Tuning a minibinder against a cupin domain

The target is a cupin type-2 domain-containing protein from candidate division MSBL1: MTNENDWIKGEGYRKKVLYDEGDLSSEGVRIQYVEVDAGDRVSPHYHKAQTEVYNVQRGKAILGIDDVDYEVEKGDTLICKSGQVHYVINDFSEKFRLLVVKTNYKEGDSYWEVE

The starting design is a 72-residue minibinder: QSFYEIPRSKDPKIVQNFMRRKIKEVKDKKGKRKLKKIYKRFKKAKTLKERREIMKEFLYVLQFYLPGMQGF

Computed backbone of the complex, before any changes:
Amino acid sequence: MTNENDWIKGEGYRKKVLYDEGDLSSEGVRIQYVEVDAGDRVSPHYHKAQTEVYNVQRGKAILGIDDVDYEVEKGDTLICKSGQVHYVINDFSEKFRLLVVKTNYKEGDSYWEVE
Amino acid sequence: QSFYEIPRSKDPKIVQNFMRRKIKEVKDKKGKRKLKKIYKRFKKAKTLKERREIMKEFLYVLQFYLPGMQGF
């Protein structure tokens, strides 16, 4: 069961928690959508514990993982392991949507790259 | 730089503008107070190394008060 008021606005993206630990009866697991509008981007960051599996639901984007830029489109599946720096650049014409499955999820596990 | 990006600038004024904007977005009084203290330390920092470390601390604390600052 999802709540349409669960969209959380971030820097260059929004996310909607579809199922959280309580829903899944499993600690450290979360399933969410991430959307990045055309022309937007998500800054490089990483997680120390969390691993993320991505499946592209809509649109195209550059999805960067460490030193590799992946041009992704609907149907593509990728993994971002804990410790890997990741980002999104949507220089395409459509909204980009990811389904994200997180494991080892916990609060306070996000680290942004700074200059 | 985009208003929706975490600044990737060594210019402390750009980073300060970002910090002020994010503090304004936080609704929790306790969170605002914590972040304002970190912001004041950032303004007093003398070196790039100090500013970089304080910015990391700011972002780390911020994620507990603005869930959108957790990334995806």

The site combines a pocket among the target's strands with nearby loops and its C-terminal stretch, Glu107 to Glu115. The binder rests its first and fourth helices against that stretch, while its tail, residues 67 to 72, reaches into the pocket. All structures and changes in binding described here are computed predictions, not laboratory measurements.

The first variant is L59Y+Q70L+F72V. In the starting binder, Leu59 leans on the target's Trp112, the Gln70 backbone hydrogen-bonds to target Ser110, and Phe72 sits in the pocket among target Val34, Val42, Tyr54 and Val88. Predicted binding shows a large loss relative to the start, which remains the running best. The variant cannot be placed reliably on the target. An underfilled pocket is a plausible cause, but the three substitutions cannot be separated.

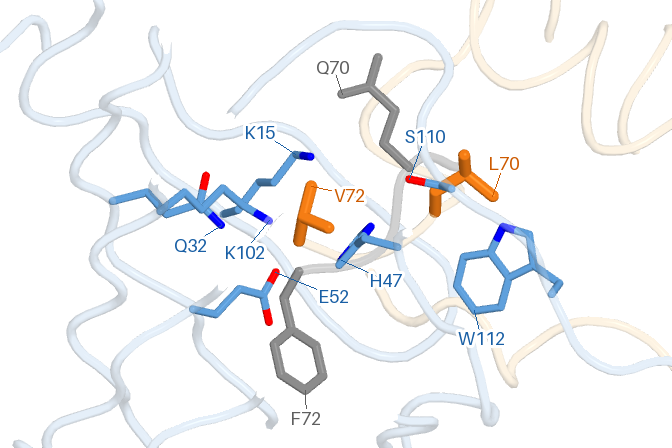
F72V and Q70L laid onto the earlier pose, with old side chains gray, new ones orange, and target residues including His47, Lys102 and Ser110 blue. The close-ups each come from a single predicted structure, whose polar contacts are dashed; the text counts only contacts that most of the models share.

Q70A alone shortens the binder residue whose backbone bonds to target Ser110. Following this substitution, the binder is expected to bind about as strongly as before, and Gln70 stays. Alanine makes the same backbone bond, suggesting that the side chain adds little in this setting.

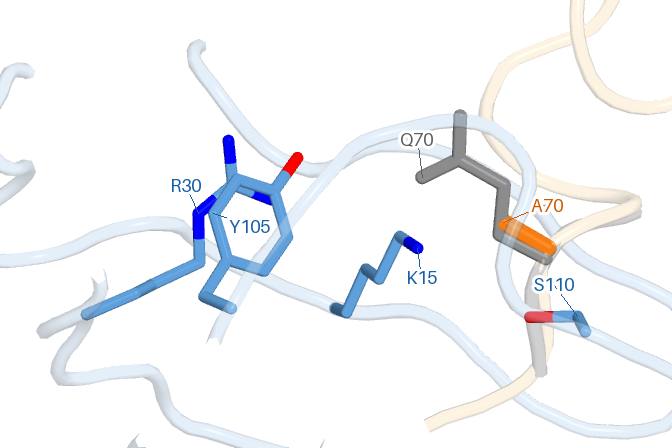
Q70A beside target Lys15, Arg30, Tyr105 and Ser110.

Y4W enlarges a residue in the binder's first helix that has no consistent contact with the target. The mutant should, by prediction, bind more avidly, and it becomes the running best. Trp4 lies across target Arg41, Val42, Ser43, Pro44, Tyr87 and Ile89. Its binder neighbours join in, with Phe3 meeting target Arg41 and Ile89 and the Glu5 backbone bonding to target Ser43. The broader ring probably anchors this end of the helix, outweighing some contacts lost by binder Arg52.

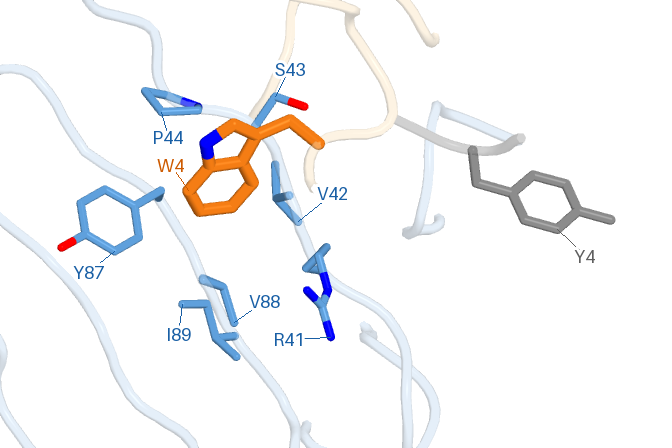
Y4W, with the old binder laid onto the new pose, near target Arg41, Pro44, Tyr87 and Ile89.

Q63S alters the binder's fourth helix, where Gln63 touches target Gly108 and Ser110 and hydrogen-bonds to the backbone of target Asp109 and Ser110. The computed result for binding is a loss relative to the running best. Serine keeps no lasting contact, probably because it is too short to reach the loop.

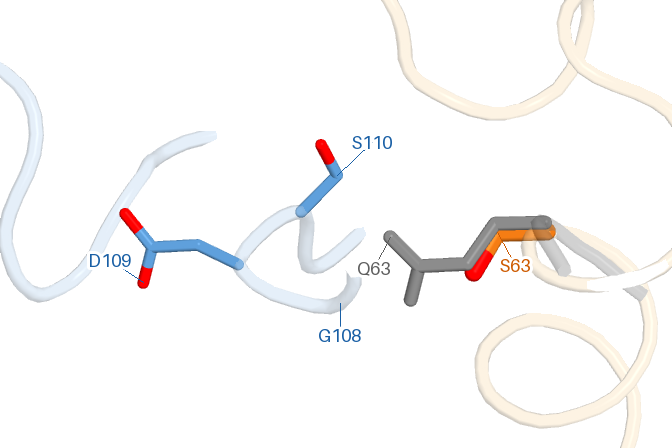
Q63S opposite target Gly108, Asp109 and Ser110.

Q63T replaces the same loop-binding glutamine with a branched side chain. With this change, the binder is predicted to bind more weakly. Threonine only grazes target Gly108 and Ser110. Both replacements can form hydrogen bonds, so what they seem to lack is glutamine's amide at the end of a longer arm.

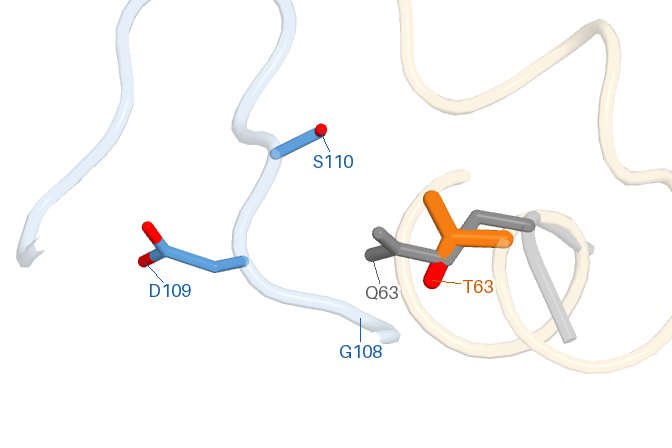
Q63T opposite target Gly108, Asp109 and Ser110.

G71R puts a long, charged side chain in the binder's tail, where the Gly71 backbone initially bonds to target Tyr13 and Lys15. This mutant is expected to bind far less avidly than the running best. No dependable bound arrangement emerges. Glycine takes little room and permits unusual backbone angles, and the tail may need either property to enter the pocket.

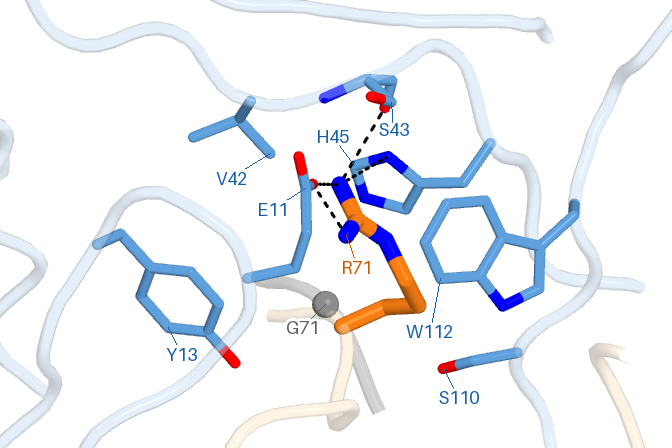
G71R among target Tyr13, Val42, His45 and Trp112.

F72Y adds a hydroxyl to the binder's pocket residue, whose backbone bonds to target His45, His47 and Lys102. When binding is modelled, the result is a loss against the running best. The ring still occupies the pocket, but the bonds to the two histidines disappear. Making room for the hydroxyl may shift the end of the chain.

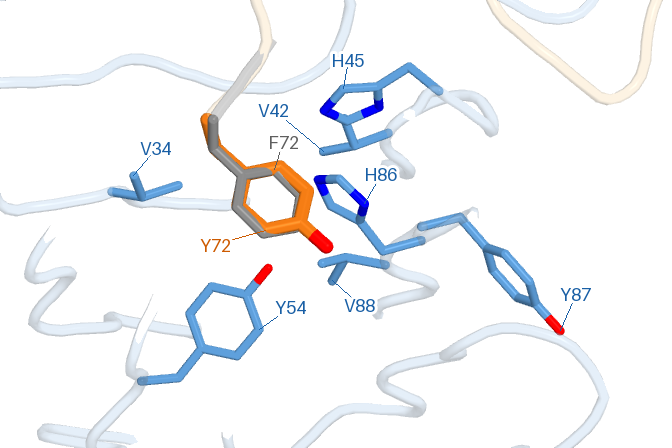
F72Y among target Val34, His45, Tyr54 and Val88.

F3K replaces the binder ring that rests against target Arg41 and Ile89. After the substitution, predicted binding is weaker. Lys3 gives up the isoleucine contact and brings its positive charge close to the arginine, so a nonpolar contact has probably been traded for repulsion.

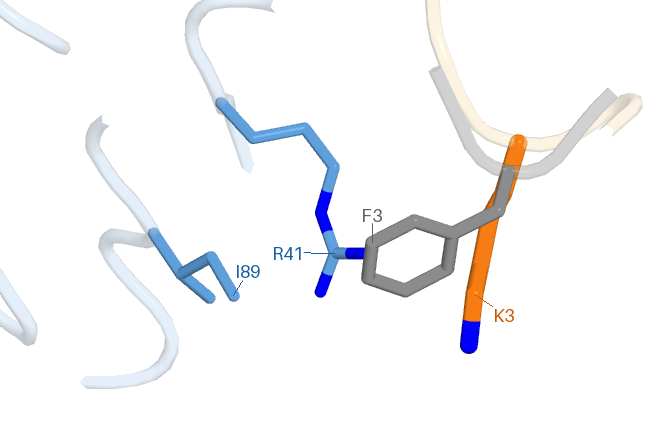
F3K next to target Arg41 and Ile89.

F72S swaps the binder's pocket-filling ring for a small polar group. The mutant is predicted to bind much less avidly than the running best, and its position on the target becomes uncertain. Serine cannot fill a cavity lined with valines and aromatic rings. Together with the tyrosine variant, this suggests that the pocket favors both bulk and a nonpolar tip.

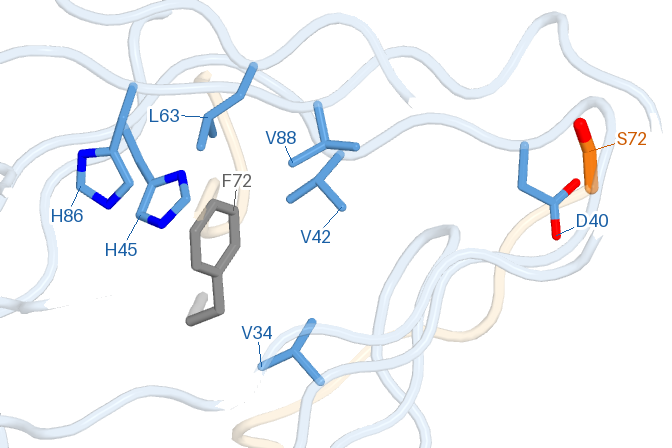
F72S laid onto the earlier pose, among target Val34, Val42, Leu63 and Val88.

R8W changes a first-helix arginine that currently touches target Glu113 and Val114, forming a salt bridge with the former. Computed binding shows a gain over the running best, and the substitution is carried forward. Trp8 lies against target Val114 and Glu115, while binder Arg52 regains contact with target Val114 and binder Phe18 meets target Glu11. The added packing may more than repay the lost salt bridge.

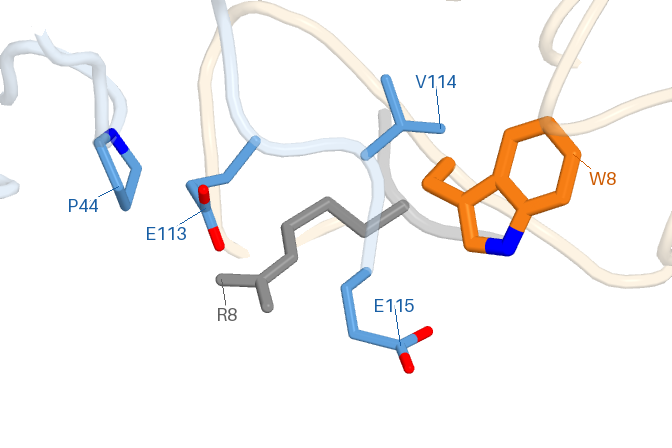
R8W alongside target Pro44, Glu113, Val114 and Glu115.

F3Y+W4V+Y60H changes three binder aromatics. Phe3 touches target Arg41 and Ile89, Trp4 covers the adjoining patch, and Tyr60 meets target Tyr111 and bonds to the backbone of target Gly108. Following these substitutions, the binder is expected to bind more weakly. Tyr3 keeps only target Arg41, Val4 shifts toward target Gly12 and Asp40, and His60 keeps target Tyr111 but bonds to the target's Ser110 backbone. Losing the broad tryptophan contact is a likely contributor, though this variant does not isolate it.

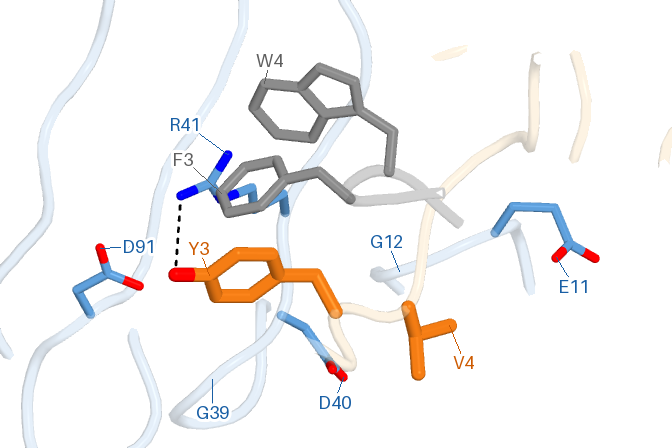
W4V and F3Y, with the old binder laid onto the new pose, near target Gly12, Asp40 and Arg41.

P7L+W8R+G68E alters both ends of the binder. Pro7 has no regular partner, Trp8 touches target Val114 and Glu115, and the Gly68 backbone bonds to target Tyr13. The mutant is modelled to bind more avidly and becomes the running best. Leu7 meets target Trp112 and forms a backbone-to-backbone hydrogen bond with target Glu115. The restored Arg8 bonds to target Ser43, Glu68 merely brushes the target loop around Gly10, and binder Phe3 moves to target Glu11 and Trp112. Leucine offers a backbone NH that proline lacks, which may help, but the credit belongs to the combination.

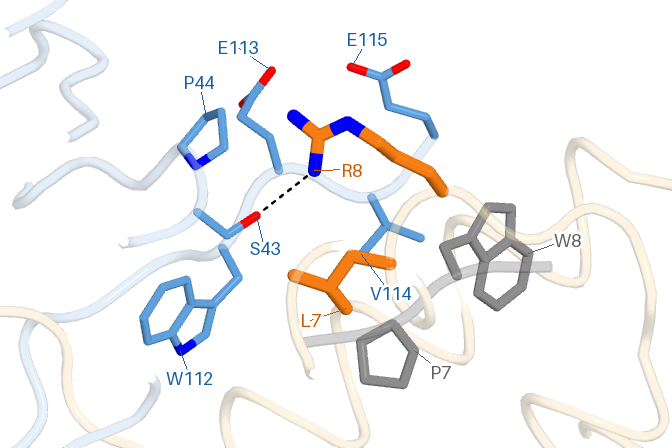
W8R and P7L near target Ser43, Trp112 and Glu115.

E68R reverses the charge of the binder residue that skims target Lys9, Gly10 and Glu11. The predicted result for binding is rough parity with the running best, so Glu68 stays. Arg68 forms a salt bridge with target Glu11 but also lies against the positive target Lys9, and the two effects may cancel.

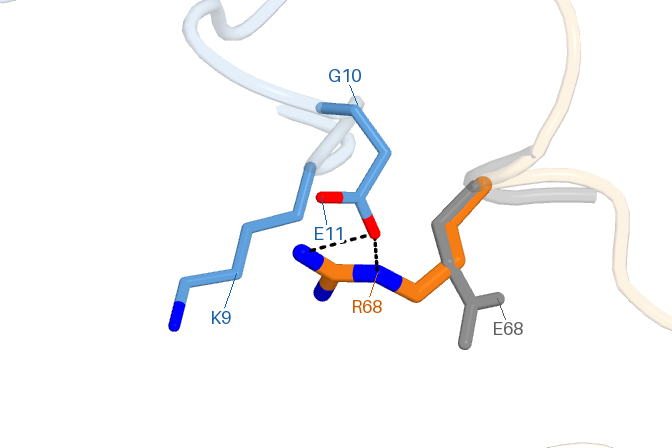
E68R beside target Lys9, Gly10 and Glu11.

R8E reverses the charge where binder Arg8 bonds to target Ser43 and touches target Glu115. With this substitution, the binder is computed to bind more weakly. Glu8 remains against the target glutamate but loses the serine bond. That loss, and an added negative charge beside an acidic stretch, could both contribute.

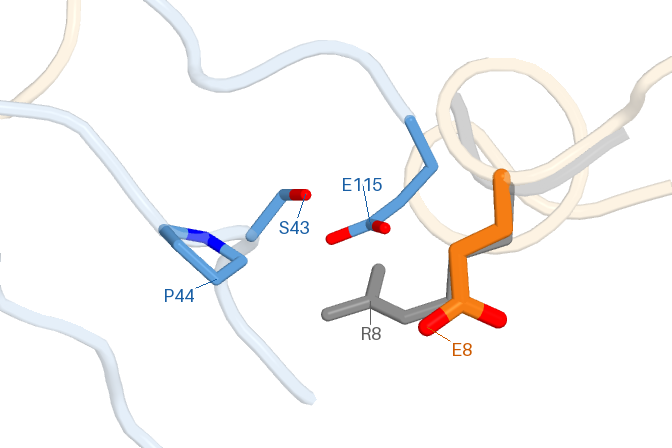
R8E near target Ser43, Pro44 and Glu115.

In F3Y+M55Q+M69Y, the original Phe3 touches target Glu11 and Trp112, Met55 touches target Val114, and Met69 rests on target Glu11 while its backbone bonds to target Trp112. The mutant is expected to bind less avidly than the running best. All three replacements keep those partners, and both tyrosines add hydrogen bonds. Elsewhere, binder Arg8 loses its bond to target Ser43 and binder Lys22 its salt bridge to target Glu11. The new bonds may come at the expense of old ones, but the contacts single out no cause.

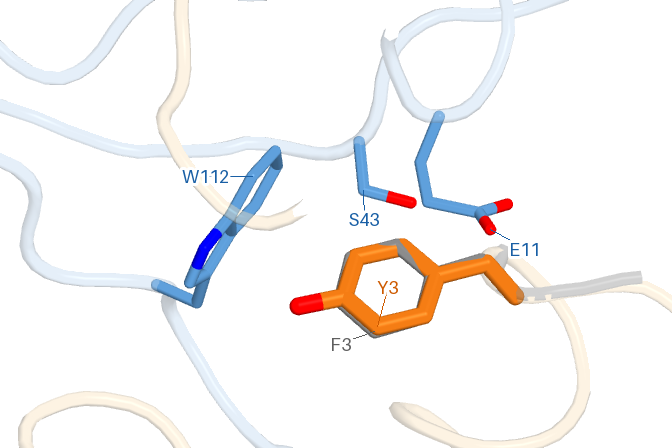
F3Y with target Glu11, Ser43 and Trp112.

R52L+Q70R+G71Y changes the binder's fourth helix and tail. Arg52 touches target Val114, Gln70 now bonds to target Tyr13 and Glu107, and the Gly71 backbone bonds to target Tyr13 and Ser110. Modelled binding shows a large loss relative to the running best. Yet Leu52 keeps its partner, Arg70 forms a salt bridge with target Glu107, and Tyr71 nestles among target Tyr13, Val42, His45 and Trp112. These contacts do not explain the drop. Binder Met69 loses its hold, however, so bulk at position 71 may displace the tail.

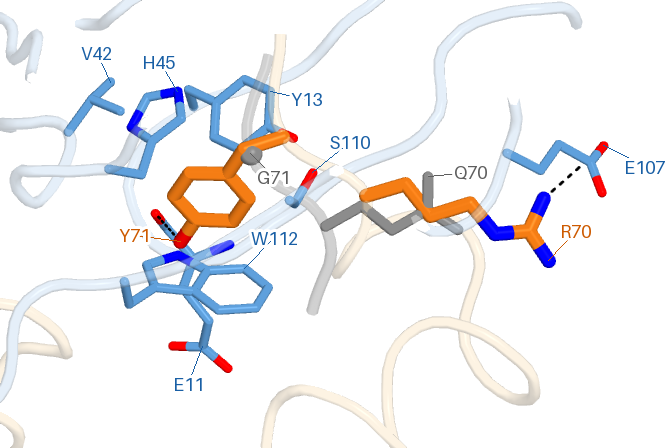
G71Y and Q70R among target Tyr13, His45, Glu107 and Trp112.

W4Q replaces the binder ring spanning target Arg41 to Pro44 and Ile89. Following the change, the binder is predicted to bind more weakly. Gln4 makes only glancing contact with target Arg41 and Ser43, and binder Arg8 loses its bond to that serine. As with tyrosine and valine here, the side chain probably lacks the breadth to cover the patch.

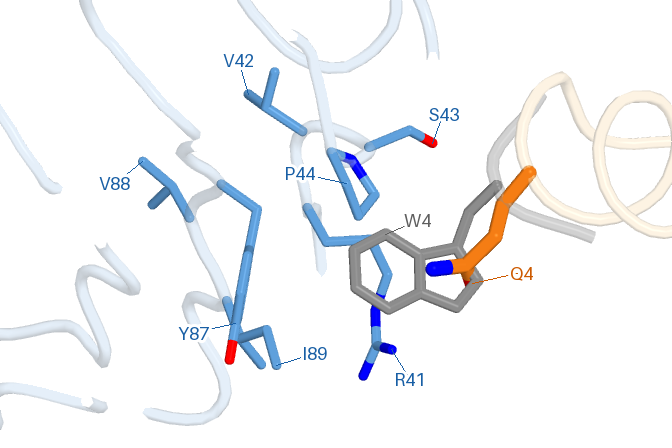
W4Q over target Arg41, Ser43, Pro44 and Ile89.

M69R puts a positive charge where binder Met69 touches target Glu11 and bonds through its backbone to target Trp112. The mutant is expected to bind far less avidly than the running best. Although a salt bridge looks possible, no trustworthy placement is found, so contacts cannot explain the result. Methionine may help seat the tail in a way that a charged group cannot.

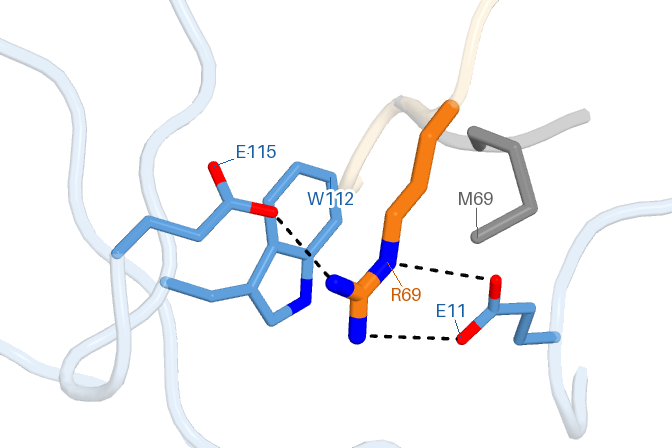
M69R near target Glu11, Trp112 and Glu115.

The best design overall carries Y4W+P7L+G68E, with position 8 back at its original arginine, and is predicted to bind far better than the start. Its sequence is: QSFWEILRSKDPKIVQNFMRRKIKEVKDKKGKRKLKKIYKRFKKAKTLKERREIMKEFLYVLQFYLPEMQGF

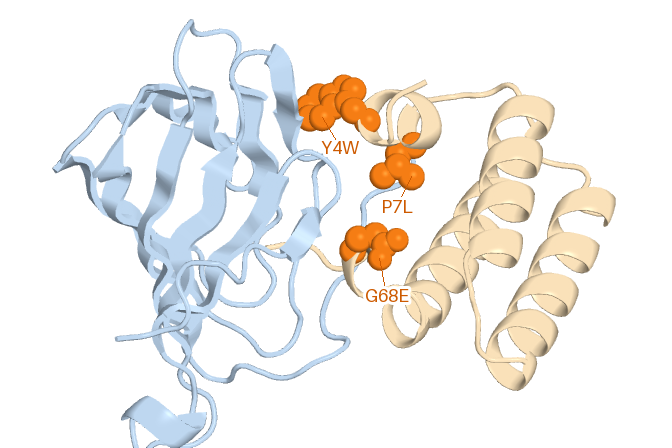
The whole final complex, with the target pale blue, the binder pale orange, and the Y4W, P7L and G68E side chains as orange spheres.

For this target, the predictions favor a binder whose tail delivers phenylalanine at position 72 into the pocket, with its backbone bonded to target His45, His47 and Lys102. Leading up to it, they favor glycine at 71 and methionine at 69. Binder positions 68 and 70 appear more tolerant.

Outside the pocket, they favor a broad tryptophan at binder position 4, over target Arg41 to Pro44 and Ile89, with phenylalanine beside it at 3. Glutamine at 63 has the reach to bond to the target's loop backbone. Leucine at 7 sits well against target Trp112, although it is tested only in combination, and position 8 can take tryptophan or arginine, with tryptophan ahead in the only direct comparison.

The predictions argue against a small or hydroxyl-bearing residue at binder position 72, bulk at 71, and smaller side chains at 4 or 63. They also disfavor positive charge at 3 or 69 and negative charge at 8. An extra hydrogen bond or salt bridge is no assurance of better predicted binding, especially when existing contacts are given up along the way.